# Minibinder variants against a cyanobacterial heme-binding protein

Target, a heme-binding protein from Cyanophyceae (possibly a single domain of it): MSQTEEPKYSVLQSYDDIEIRQYEPKIVAETVIQTERDRANKAAFSILAAYIFGENTSVKKIAMTAPVTQSQPSEKIAMTAPVIQQEAGENIATSAWAVQFVMPSEYTLATLPKPKDSRITIKEVPSNKVAAIRFSGLAGDEQLQENEAKLSAFLARQGIETKGKAIYAFYDSPFILPAFRHNEVMLELK

Starting binder, 65 residues: QKSLLEEYMEMQREMQKLKRKLYKKYDEREEKGDQDNDPEIKKLRKEFLKKFDDLWDLEDELEKQ

Predicted starting complex, target first:
Amino acid sequence: MSQTEEPKYSVLQSYDDIEIRQYEPKIVAETVIQTERDRANKAAFSILAAYIFGENTSVKKIAMTAPVTQSQPSEKIAMTAPVIQQEAGENIATSAWAVQFVMPSEYTLATLPKPKDSRITIKEVPSNKVAAIRFSGLAGDEQLQENEAKLSAFLARQGIETKGKAIYAFYDSPFILPAFRHNEVMLELK
Amino acid sequence: QKSLLEEYMEMQREMQKLKRKLYKKYDEREEKGDQDNDPEIKKLRKEFLKKFDDLWDLEDELEKQ
Repeated sequence: MSQTEEPKYSVLQSYDDIEIRQYEPKIVAETVIQTERDRANKAAFSILAAYIFGENTSVKKIAMTAPVTQSQPSEKIAMTAPVIQQEAGENIATSAWAVQFVMPSEYTLATLPKPKDSRITIKEVPSNKVAAIRFSGLAGDEQLQENEAKLSAFLARQGIETKGKAIYAFYDSPFILPAFRHNEVMLELK
Repeated sequence: QKSLLEEYMEMQREMQKLKRKLYKKYDEREEKGDQDNDPEIKKLRKEFLKKFDDLWDLEDELEKQ
């Protein structure tokens, strides 16, 4: 059983491997990398992981008894799932990819430590409706495209309109064997 | 010789151990009020991130099979 927190949602409808979800608001740490998708995911994970493992400055007040020479504190932030990826540019050859870690729900914008790395933006994501298709195993471009097409076709048949670019969610990499990983393609609903 | 999958699993376990070690060090620091720039924490963080990069490379190789 996983101890990893995930974004909260309620399931509005369910069809085999597809769900229509109402997500609660969340806070994300985001970095945008201008390279191809797979390289962007790897680079962004390193940047964001450093933030949650202490490359940050806590906003908590230091006790009056703290040593005068104490540097500003850092803090660990619990890792959550999934890692979220979405295309930020307009083309594949020179594309940019936004990669996000979801911050644990116990944090607010006011309580989250400040990133030391200027490539990280902390932002709120408002409540939204999302269609998600779940698949297991490898999540290369081909698998993502196949599942996006399947999800889009299903939504078109239901008369459901979407907005924005596909959102990719990777729940388990690199913590379990590839064959057992939980992955999703999501489309935000209008 | 170890299979690619066995090498991946071993490296994954090492990465998880580093993560747990790092979190334990942070818990100990907060309890004691130690300086935030502890060299051991920085070292463990660097080791964890390096192990992650290596694991990602092995994952790419597994995907080719």

The target site combines a helical surface (D38, K42, F45, S46, A49, A50, F53) with loop residues G54, E55, Q70 to K76, P174 to P178, and R181. The binder meets it with two helices joined by a loop.

All complexes here are computer models, and all outcomes are predictions rather than measurements. Each variant adds a mutation to the incumbent, the best design so far, and is compared with it.

## Y23D

Y23D increases predicted affinity. In the binder's first helix, Y23 lies against target F53 and K76 and hydrogen-bonds to the M79 backbone. Aspartate keeps only the K76 contact, now with a salt bridge, while binder R45 gains a bond to the target G54 backbone. An acidic side chain seems to suit this lysine's surroundings, despite some lost contact with target I176 and P178. The variant becomes the incumbent.

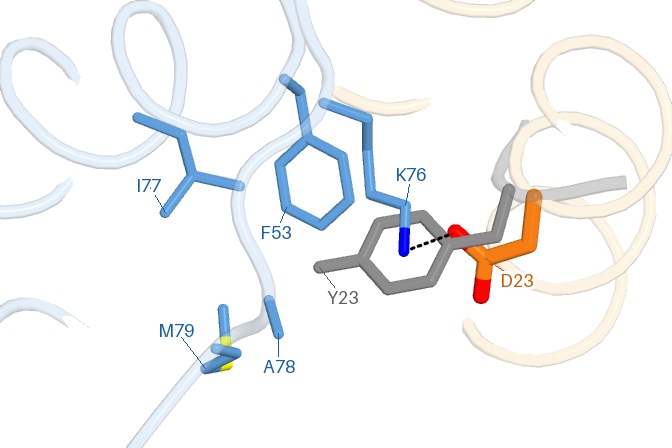
Y23D near target F53, K76 and M79, with the old side chain gray, the new one orange and target residues blue. Dashes in these pictures mark polar contacts in a single prediction; only those that persist from model to model count as bonds in the text.

## L49M

L49M gives a poorer predicted binder. Leucine, in the second helix, covers target A49 and A50; methionine shifts to S46 and A49. Branched leucine probably fits the alanine patch better, and it stays.

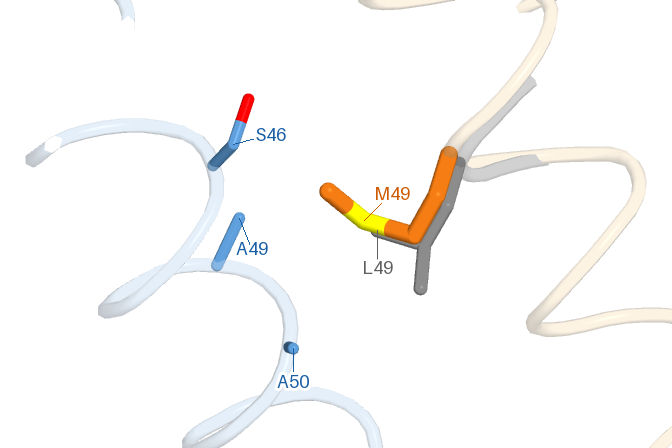
L49M beside target S46, A49 and A50.

## D23E

With D23E, predicted affinity is essentially unchanged. Glutamate still touches target K76 but lacks the salt bridge, so that particular bond appears dispensable. The incumbent retains D23.

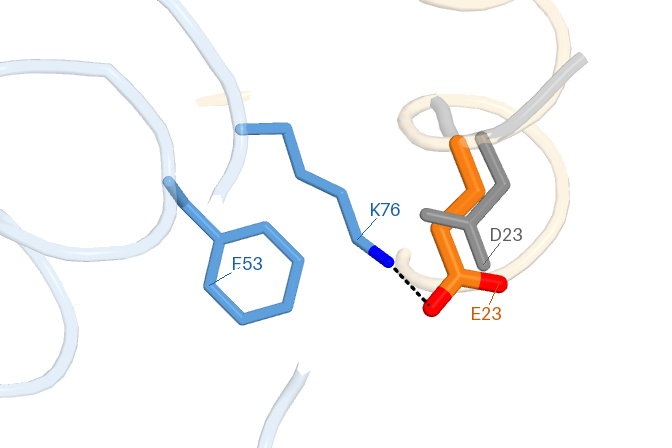
D23E with target F53 and K76.

## W56F

W56F makes the modelled interaction much stronger. In the second helix, tryptophan contacts target N41, K42, F45 and P174. Phenylalanine keeps all but N41, and nearby binder F52 gains contact with target A49 and F175. The smaller ring may let the helix settle more snugly into this largely nonpolar surface. The mutation is carried forward.

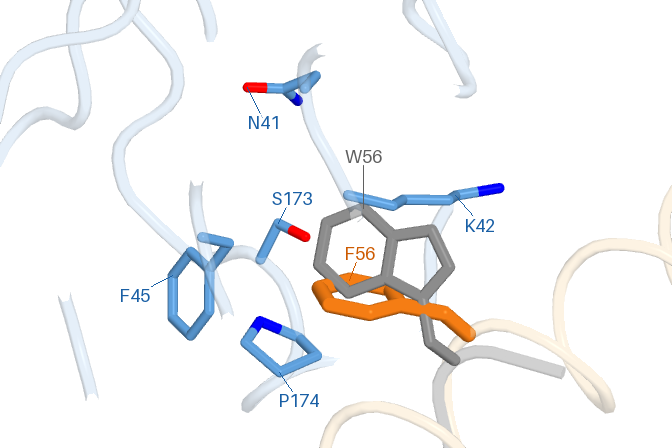
W56F among target N41, K42, F45 and P174.

## Y8H

Predicted affinity falls sharply with Y8H. From the first helix, tyrosine rests on target L177 and hydrogen-bonds to R181 and the P174 backbone. Histidine preserves only the L177 contact, probably because it is too short to reach the partners of the tyrosine hydroxyl. Y8 is retained.

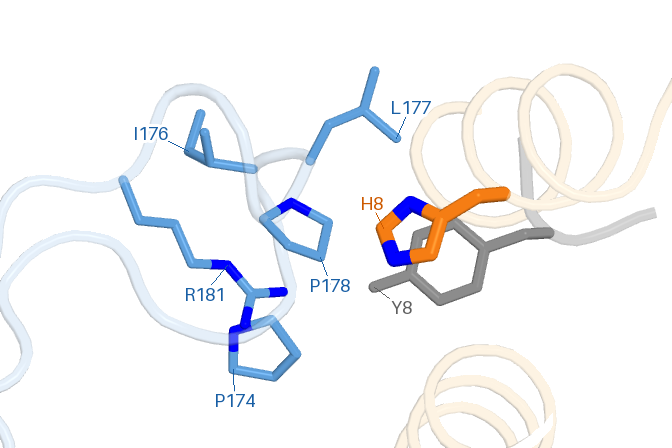
Y8H with target P174, L177 and R181.

## M9T

M9T leaves the modelled interaction about as strong as before. Either side chain merely grazes target L177, suggesting that this first-helix position contributes little. The incumbent is unchanged.

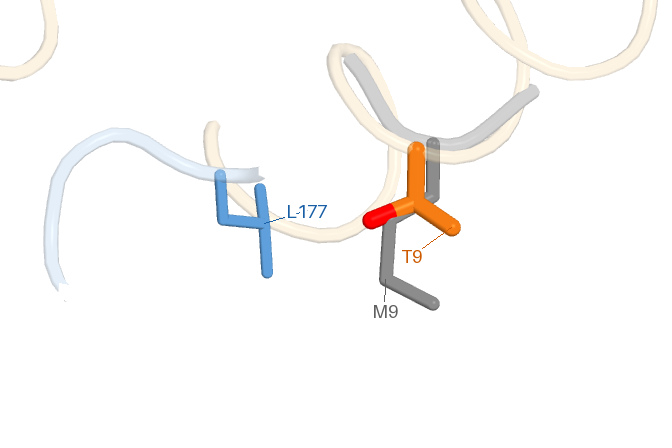
M9T next to target L177.

## D53H

The D53H variant is a poorer predicted binder. Binder D53, in the second helix, hydrogen-bonds to target S46, which histidine only brushes. The compact carboxylate is probably a better partner for the serine hydroxyl, and the mutation is dropped.

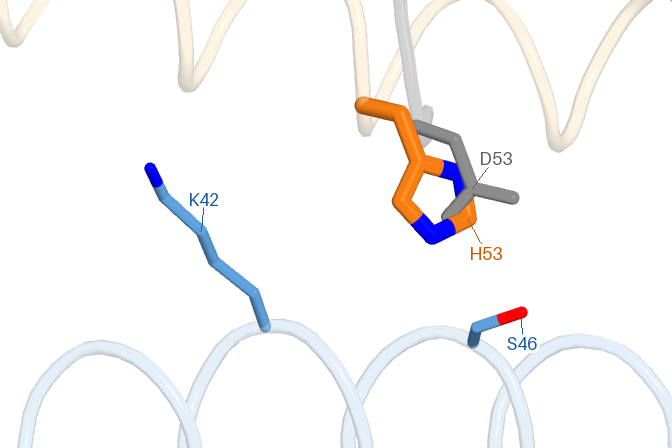
D53H near target K42 and S46.

## L49K

L49K greatly decreases predicted affinity. Lysine hydrogen-bonds to target S46 but abandons A49 and A50. As with methionine, lost cover of the alanines is a likely cause, here perhaps compounded by a charge beside a nonpolar patch. L49 stays.

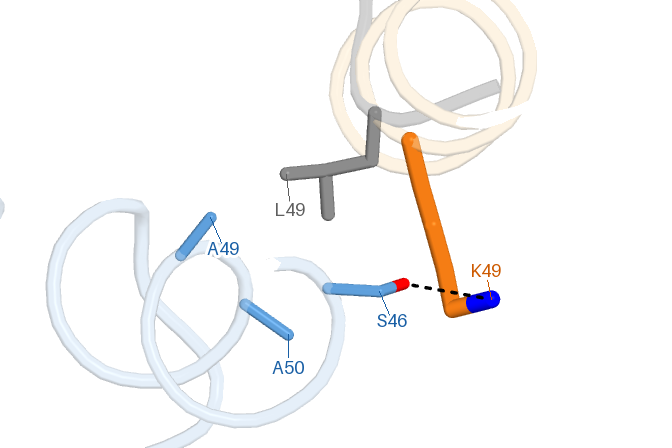
L49K alongside target S46, A49 and A50.

## R29L

The modelled interaction gets weaker with R29L. Arginine reaches from late in the first helix to hydrogen-bond with the target S74 backbone. Leucine has no side-chain donor and finds no persistent contact, which plausibly explains the loss. It is not adopted.

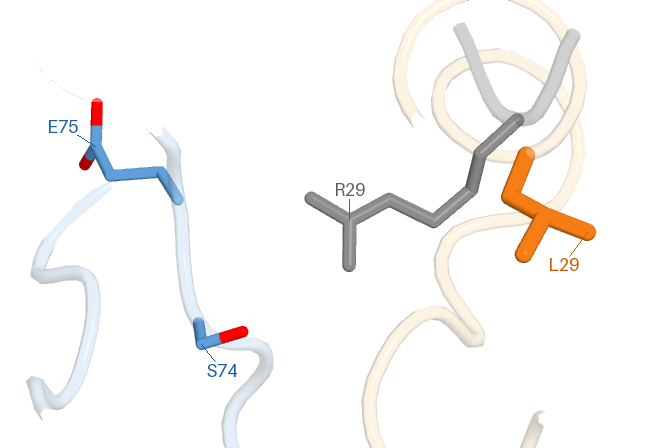
R29L by target S74 and E75.

## E59Y

E59Y yields a much poorer predicted binder. Glutamate in the second helix touches target P178 and forms a salt bridge with R181. Tyrosine instead contacts L138 and F180 and bonds to the A139 backbone, while binder Y8 loses its hold on target L177 and R181. The new contacts apparently cannot replace the arrangement around R181, and E59 remains.

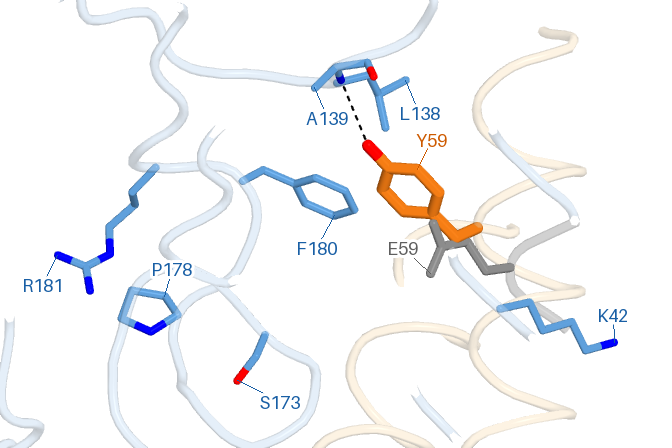
E59Y with target L138, A139, P178, F180 and R181.

## R29D

R29D decreases predicted affinity. Like leucine, aspartate gives up the bond to the target S74 backbone and makes no lasting contact. New hydrogen bonds from binder Y26 to target S74 and from the binder G33 backbone to target Q70 do not compensate. A long donor seems preferable, and R29 is kept.

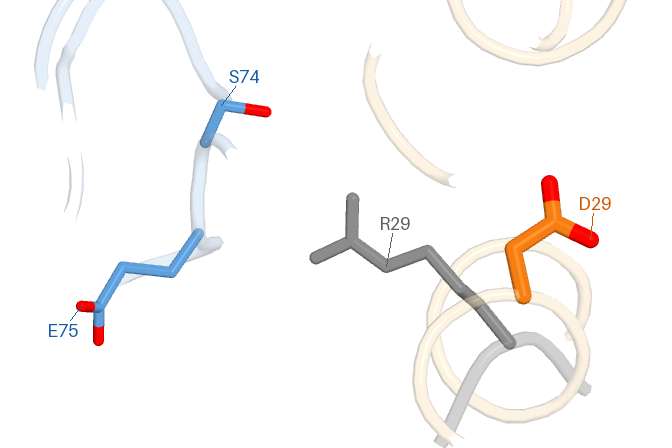
R29D near target S74 and E75.

## R45K

R45K weakens the modelled interaction. Binder R45, in the second helix, lies along target F53 and G54, bonds to the G54 backbone and pairs with E55. Lysine retains only the E55 salt bridge, suggesting that the broad guanidinium group offers more than charge. Arginine stays.

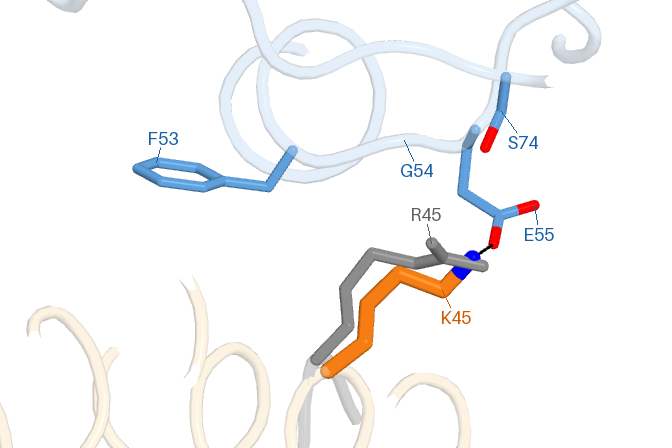
R45K with target F53, G54 and E55.

## Y26T

Predicted affinity drops steeply with Y26T. This first-helix tyrosine hydrogen-bonds to the target F53 backbone and leans against K76. The variant cannot be placed reliably on the target, so its contacts are uncertain, but threonine is presumably too short to serve both roles. The incumbent stands.

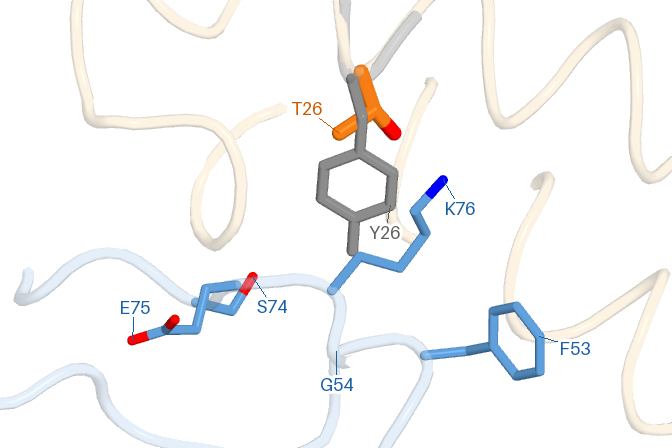
Y26T near target F53 and K76, with the variant superimposed on the earlier design's pose.

## Q12S

Q12S gives a better predicted binder. Glutamine in the first helix hydrogen-bonds to the backbone of target P174 and F175. Serine keeps the F175 bond and also nestles against that residue. Binder F48 and L55 gain contact with F175 too, and binder Y8 bonds to the target I176 backbone. The smaller side chain may let this loop sit closer. This variant is the new incumbent.

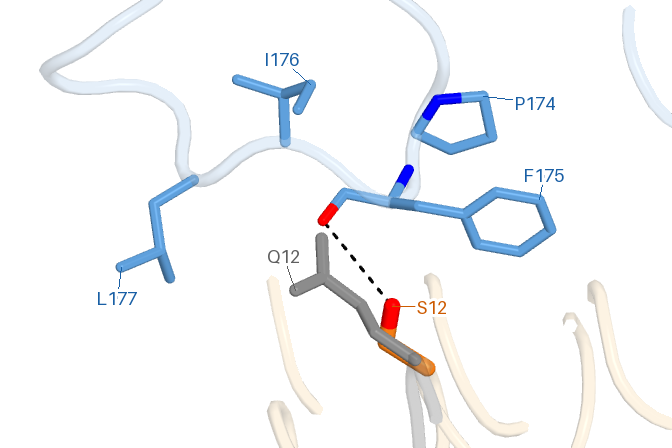
Q12S against the target loop from P174 to L177.

## D60R

The modelled interaction becomes much weaker with D60R. Aspartate in the second helix forms a salt bridge with target K42 but lies near the like-charged D38. Arginine pairs with D38 instead, giving up K42, while binder Y8 and S12 lose their bonds to the target I176 and F175 backbone. Relieving the repulsion seems not to be worth these losses. D60 is kept.

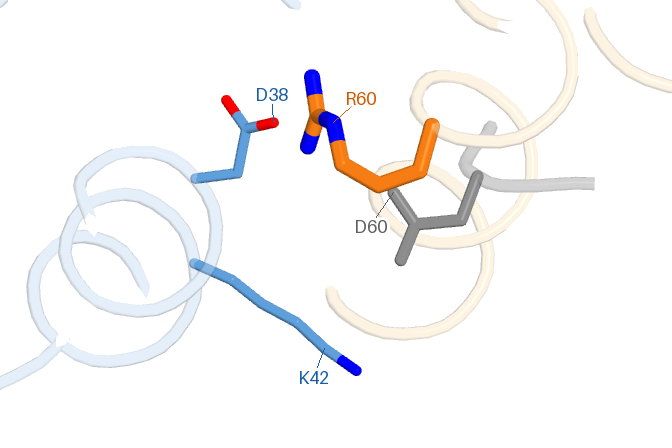
D60R with target D38 and K42.

## E59D

E59D sharply decreases predicted affinity. In the current incumbent, glutamate bridges target K42 and R181 and touches P178; aspartate holds only R181. Binder Y8 and S12 also lose their bonds to the target I176 and F175 backbone. Together with E59Y, this suggests that both charge and reach matter. The mutation is discarded.

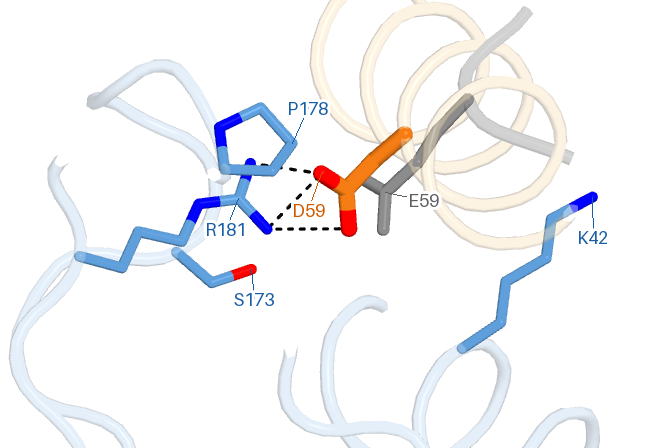
E59D among target K42, P178 and R181.

## Q16M

Q16M makes a poorer predicted binder. Both side chains contact target F175 from the first helix. A distant hydrogen bond between binder N37 and target S71 disappears, but the local contacts offer no clear explanation. Q16 remains.

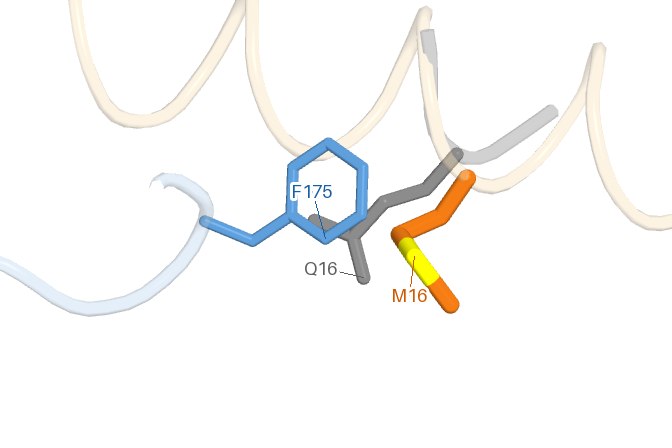
Q16M beside target F175.

## G33P

Predicted affinity decreases with G33P. Glycine in the binder's loop has no regular contact with the target, and proline only skims target Q70. The contacts do not explain the result, though proline may restrict the loop's shape. It is not carried forward.

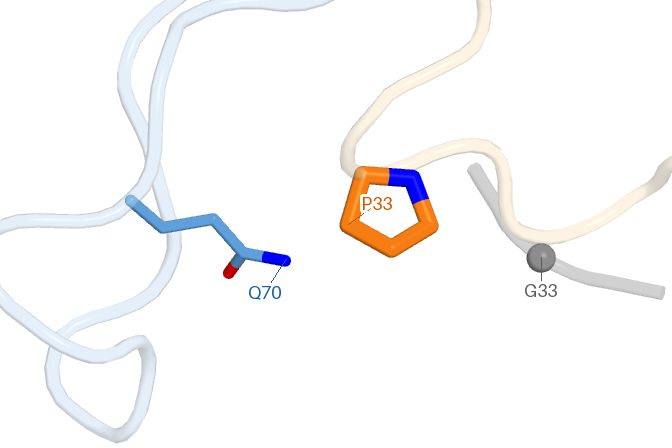
G33P near target Q70, with the earlier binder superimposed on the new pose.

## The final design

The best design overall is Y23D+W56F+Q12S. Its predicted affinity is much higher than that of the starting binder, and its interface is modelled with confidence.

Final sequence: QKSLLEEYMEMSREMQKLKRKLDKKYDEREEKGDQDNDPEIKKLRKEFLKKFDDLFDLEDELEKQ

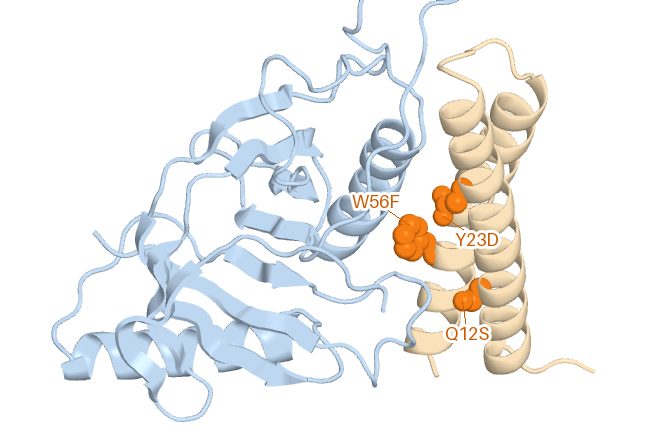
The final complex, with the target pale blue, the binder pale orange and side chains that differ from the start as orange spheres.

## What the target asks of a binder

The predictions favor a closely fitted nonpolar core. Leucine at binder position 49 covers target A49 and A50, and phenylalanine suits position 56, against target F45 and P174, better than tryptophan. Binder F48, F52 and L55 add to this core, though they are untested. A small serine is preferred at position 12, beside target F175.

Around the core, the models favor polar groups with the right reach. In the binder, these are tyrosines at 8 and 26, arginines at 29 and 45 for the target's loop backbone, and glutamate at 59 between target K42 and R181. Aspartate is favored at binder positions 53 and 60, facing target S46 and K42. Either acid serves at position 23 near target K76, and position 9 accepts methionine or threonine.

The costliest predicted changes are shortening binder Y8, Y26 or E59, putting tyrosine at 59, placing lysine at 49 and reversing the charge at 60. The predictions also argue against methionine at 16 and proline at 33. A new hydrogen bond or salt bridge can come with a weaker modelled interaction when established contacts are lost along the way.